# Side-chain replacements in a minibinder for yeast POP7

The target is ribonucleases P/MRP protein subunit POP7 from Saccharomyces cerevisiae.

Target sequence: MALKKNTHNKSTKRVTKHPSLKTLTHKQIHTTIFVKSTTPYVSALKRINKFLDSVHKQGSSYVAVLGMGKAVEKTLALGCHFQDQKNKKIEVYTKTIEVLDEVITEGQADIDMESDVEDDDKETQLKKRAVSGVELRIYV

Starting binder: QDFKIDLKKLPKIPEKFDKGGDGGLIRAIYILVAAAEGDKELAKKVAEIYNEYKDDKDKVRKKLKDADIKDPAVRNFLFNLLFGDDDDQ

Here is the predicted structure of the unmutated complex.
């Protein structure tokens, strides 16, 4: 394994976020909504109501709403809405999820790459980081 | 690590924390500390530290170490919330 002496082009790195889908069961994928800080509040309401209408068919008694970082406040506001306006049973838990960043390093020292190798000429690295927020459970 | 938050005990959020982009995280800090510690004055103090020094993560970290956050689970969660790097992509 050769040391990458000249792979110093950090400006060429690309980060692609991969949410923690690896930790969700098949059922959870179909009953879980991720809310971003940029998600319009009304859009989140509509999506939650749509999931609530079908969650029984997925074998679950609740819809999970995950709001991380800046989305926490909006997620809690959604919880208050369903608790106070829709009379739903609500649970809220703190949550820390693992996010995998796909870092693609290109231009690893052109000098070091003799024959772009048969198997690849790009290197992808997965980096783990923790993101904290809340999980809102809205029961049917 | 995970702990339950009681939505019925959420305090009113001070208007000074009702600002745009970073405001959501500041309000989240206030809500989470108030709910987890049951101490609105501590929650206000922690939110104010972040609100005043958010451009200087080292200063925020130092000021938060001096804050009287008694529950280790809350303290660890809060640091992951604040310093778990969220890139807007």

None of these binders has been made or assayed, so every structure and outcome is a prediction.

## D2->N

Binder loop residue D2 rests against target T94. Removing its charge leaves the prediction about level, so the starting design stays. N2 keeps the same contact, which apparently needs no carboxylate.

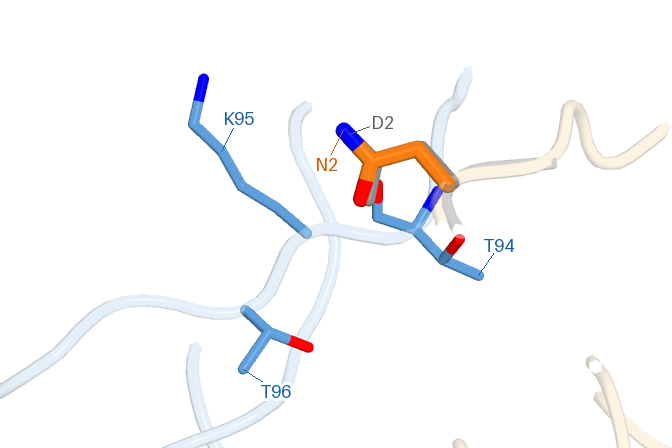
D2->N beside target T94, K95 and T96, with the old side chain gray, the new one orange and target residues blue. Each close-up shows one of several predicted models, with close polar atoms joined by dashes; the description keeps to bonds found in a majority of the models.

## G21->W, R27->H and D87->Q

Binder helix residue R27 forms a salt bridge with target E73. In the binder's loops, G21 has no lasting partner and D87 grazes target K17. The variant roughly ties with the start and is dropped.

The binder repositions and loses the bridge, but W21 hydrogen-bonds to target E73 and leans on K70, while Q87 makes a backbone bond with target G69. Gains and losses may cancel.

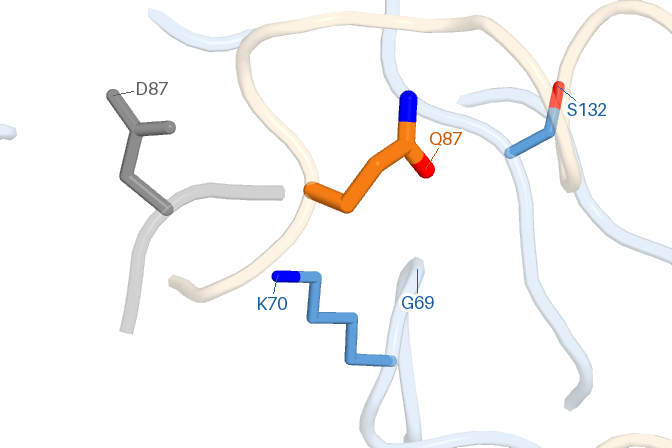
D87->Q near target G69, K70 and S132, with the old binder overlaid on the new pose.

## G24->S

G24, in the binder's second helix, lightly contacts target E73. Serine is favored by the calculation, giving a new best design so far.

S24 only brushes target K70 and E73, while binder L7, K8 and L10 gain contacts with target helix residues L76, Q83 and C80. Serine is less flexible than glycine and may steady its own helix.

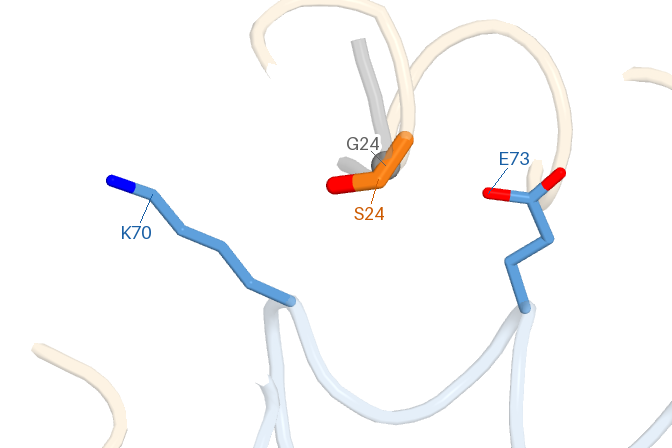
G24->S beside target K70 and E73.

## Q89->A

The binder's terminal Q89 skims target P19 and K36. Alanine makes little difference to the prediction and is not kept.

A89 nestles against target M68, V99 and V131, a reasonable setting for a methyl group. However, the contacts just gained by binder L7, K8 and L10 disappear, possibly offsetting any benefit.

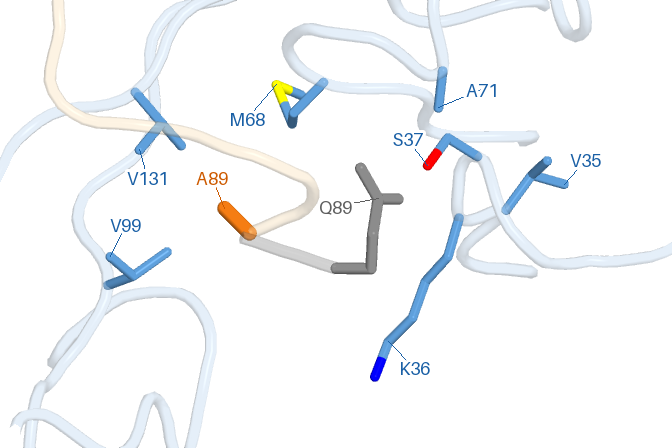
Q89->A with target residues including M68, V99 and V131.

## D2->N, D18->L and E37->P

Binder D2 lies against target T94 and K95, while binder helix residues D18 and E37 have no persistent target contacts. This combination comes out behind the best design so far.

N2 retains only target T94, the binder moves, and its F3 and I5 lose their packing against that threonine. Proline may disturb the second helix, although its effect is not isolated.

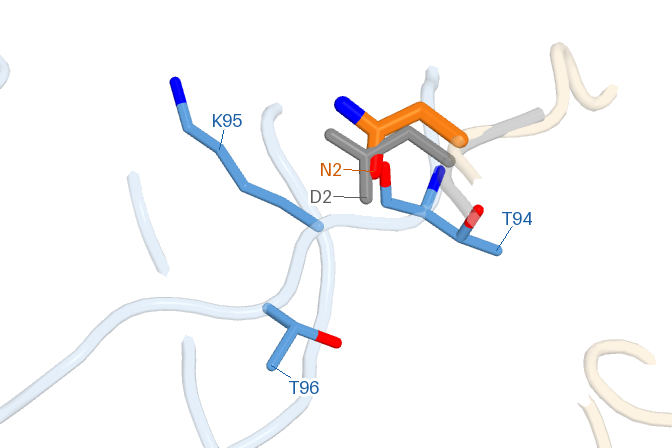
D2->N near target T94, K95 and T96.

## S24->K, D88->Q and Q89->F

All three binder residues make only glancing contacts: S24 with target K70 and E73, D88 with target R129, and Q89 with target P19 and K36. The calculation has no clear preference, so the replacements are dropped.

K24 meets target K70, Q88 hydrogen-bonds to target H18, and F89 lies among target P19, F34, M68 and I97. Pinning down a flexible tail may cost as much as this hydrophobic patch returns.

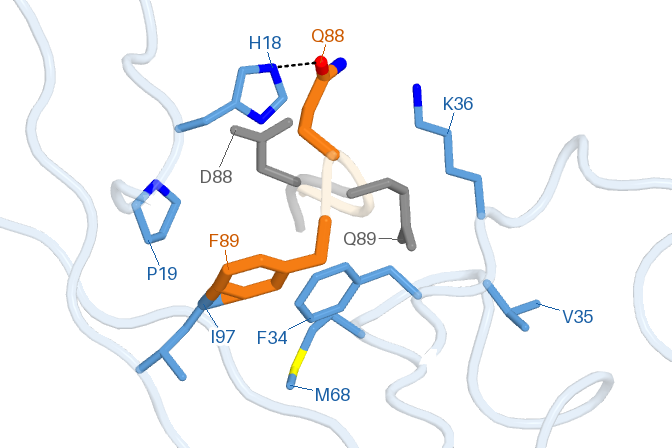
Q89->F and D88->Q with target H18, P19, F34, M68 and I97.

## F3->N, L25->E and N80->L

Binder strand residue F3 pairs with target T94 through its backbone and also packs against it. On the binder's helices, L25 covers target G69 and K70, and N80 grazes target S132. The variant is disfavored by the calculation.

L80 gains closer contact with target S132, but N3 nearly leaves target T94 and binder I5 takes over the pairing, suggesting a slipped strand. E25 also sits near target E73, where like charges probably repel. Either could contribute.

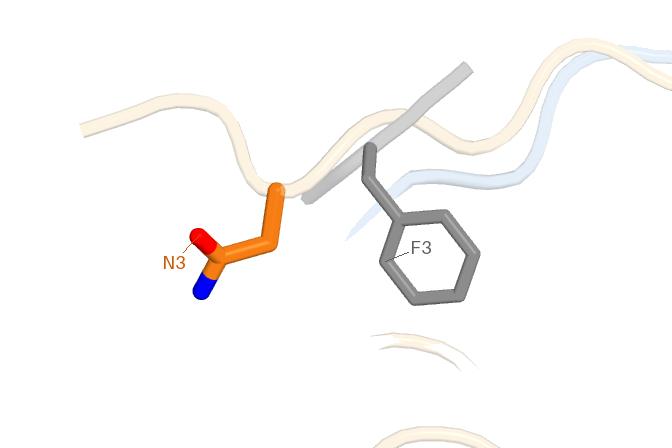
F3->N with the old binder overlaid on the new pose and no target residue near enough to show.

## D2->N with S24 present

In the best design so far, D2 touches target T94 and K95. Asparagine alone again leaves the prediction essentially unchanged and is not adopted. N2 holds only target T94, suggesting that the K95 contact is dispensable.

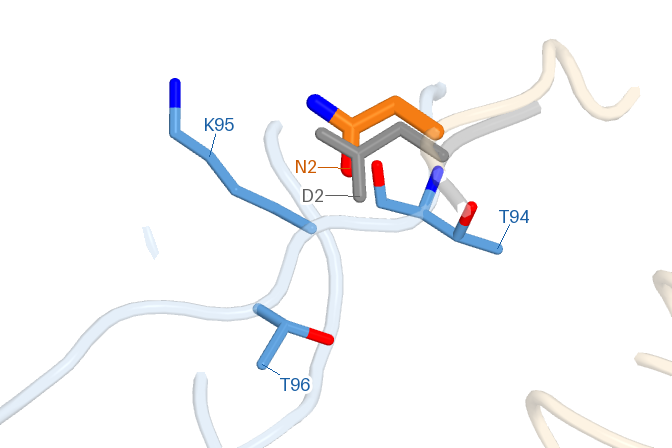
D2->N alongside target T94, K95 and T96.

## I5->V, K8->H and L32->W

Binder strand residue I5 pairs with target V92 and packs against both V92 and T94. The backbone of binder loop residue K8 bonds to target Q83, and helical L32 touches target L76. This variant falls far behind in the prediction.

V5 keeps target V92 but loses T94, H8 loses the hydrogen bond, and W32 now meets target T94. A shorter side chain and a much bulkier one plausibly disrupt the hydrophobic fit, though their shares are unknown.

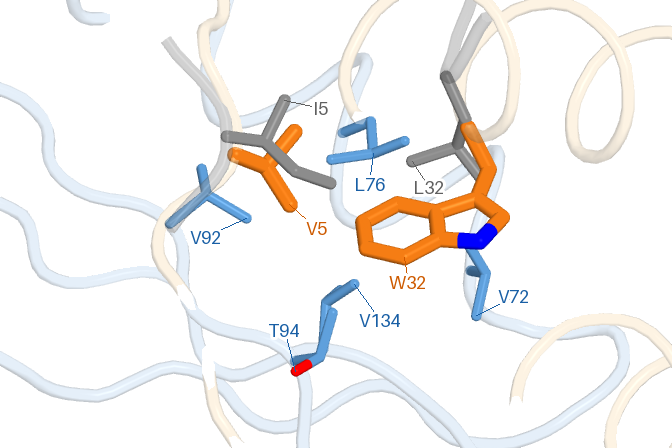
I5->V and L32->W among target V72, L76, V92, T94 and V134.

## D2->N, G20->L and I26->T

Binder D2 contacts target T94 and K95, whereas the binder's loop G20 and helical I26 have no regular target partners. The trio comes out ahead in the prediction and becomes the best design so far.

N2 only skims target T94, and L20 and T26 remain off the interface. Elsewhere, binder L10 gains target L76, and L81 gains target S132. Since D2->N alone is neutral, the other replacements may help indirectly through binder shape, but the contacts do not establish how.

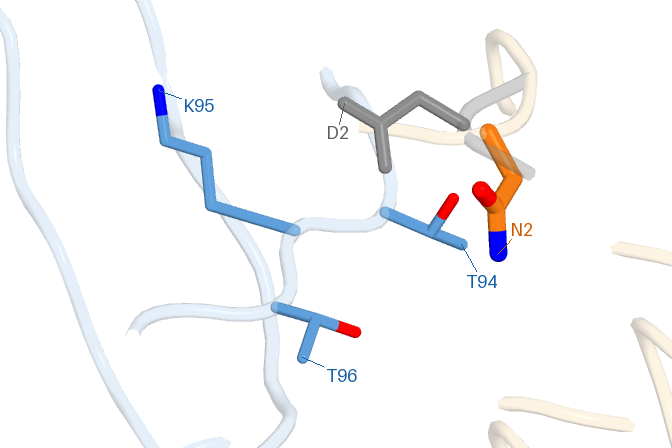
D2->N next to target T94, K95 and T96.

## Q1->S, N80->M and D87->W

Binder Q1 brushes target T94, N80 rests on target A130, and D87 has no stable partner. The result is a near tie in the prediction, and nothing is carried forward.

The binder settles differently, with S1 and M80 making only faint contacts and W87 none that persist. The added hydrophobic bulk seems to find no pocket.

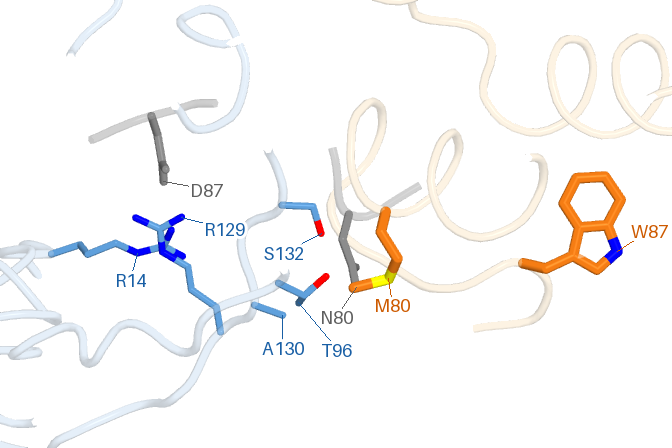
N80->M and D87->W with target R14, T96, R129, A130 and S132.

## D18->L

D18, in the binder's first helix, makes no sustained contact with POP7. Leucine alone is disfavored by the calculation.

L18 also stays off the interface, yet the binder moves, separating its L10 from target L76 and its L25 from target K70. The effect is presumably indirect.

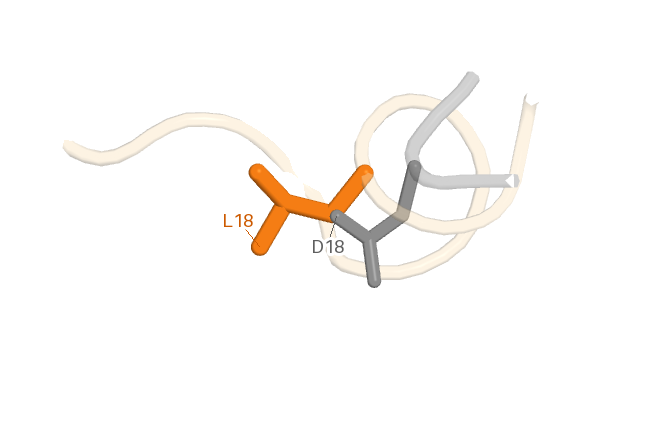
D18->L, with no target residue close enough to appear.

## L7->F

Binder loop residue L7 fits against target L76, C80 and V92, and its backbone bonds to target Q83. Phenylalanine comes out behind in the prediction.

F7 keeps only target V92, now pairing with its backbone, while binder I5 displaces F3 at target T94. Binder K4 loses its salt bridge to target E91. The ring may fit leucine's site poorly, pushing the strand out of register.

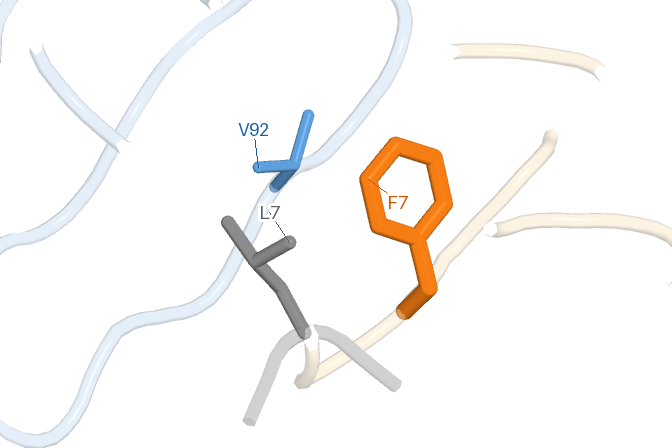
L7->F beside target V92, with the old binder superimposed on the new pose.

## D18->L, L32->I and K44->E

Of these binder helix residues, only L32 consistently touches the target, at V72. The calculation slightly favors the variant, making it the best design so far.

The binder shifts, I32 just reaches target V72, and R27 regains packing against target E73. L18 and E44 remain off the interface. The contacts do not explain this small gain, and D18->L, disfavored alone, cannot be assumed to help.

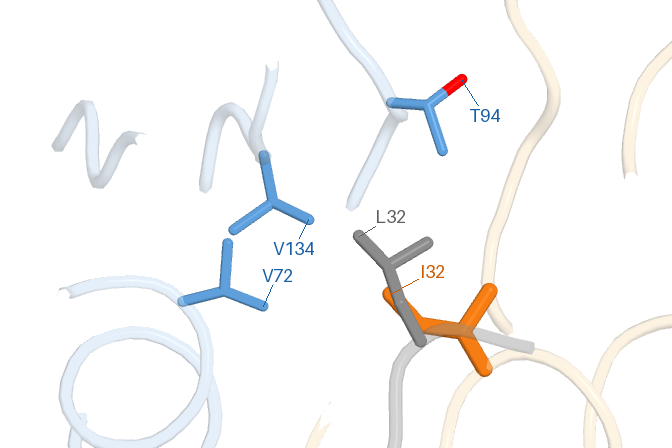
L32->I near target V72, T94 and V134.

## K4->H, L25->W and N80->T

Binder strand residue K4 forms a salt bridge with target E91 and lies along target Y93. L25 contacts target G69 and K70, while N80 skims target T96 and S132. The calculation strongly disfavors this variant.

W25 keeps leucine's partners and T80 remains marginal. H4 instead bonds to the backbone of target T94, and binder I5 again takes over F3's pairing. Losing the bridge may let the strand slide, although tryptophan's bulk could also contribute.

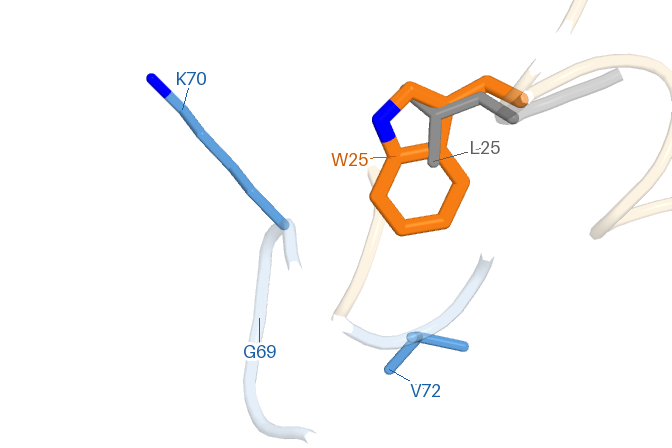
L25->W by target G69, K70 and V72, with the old binder overlaid on the new pose.

## The overall best design and what POP7 wants

The overall best carries G24->S, then D2->N, G20->L and I26->T, then D18->L, L32->I and K44->E. It comes out far ahead of the start in the prediction, with a confidently modelled interface.

Final binder: QNFKIDLKKLPKIPEKFLKLGDGSLTRAIYIIVAAAEGDKELAEKVAEIYNEYKDDKDKVRKKLKDADIKDPAVRNFLFNLLFGDDDDQ

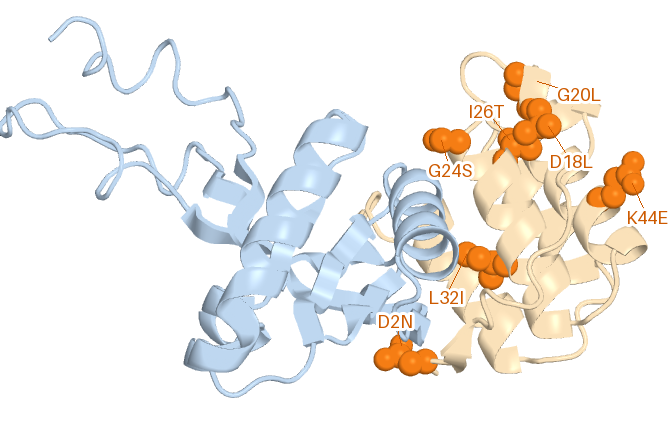
The final complex, with POP7 pale blue, the binder pale orange and side chains that differ from the start as orange spheres.

The predictions favor a binder strand held in register, with F3 paired to target T94, I5 paired to target V92, and positively charged K4 beside target E91. They prefer leucine to phenylalanine at binder position 7.

On the binder's second helix, the favored design places small, polar S24 and positive R27 by target E73, with nonpolar L25, A28 and I31 against target G69, V72 and L76. Hydrophobic binder residues F77 and L81 cover the area around target S132, though neither is varied.

Extra tail contacts bring no clear predicted gain, and all variants with a slipped strand come out behind. Valine at binder position 5, glutamate at 25, tryptophan at 25 or 32, and proline at 37 also warrant caution, although each is disfavored only in combination with other replacements.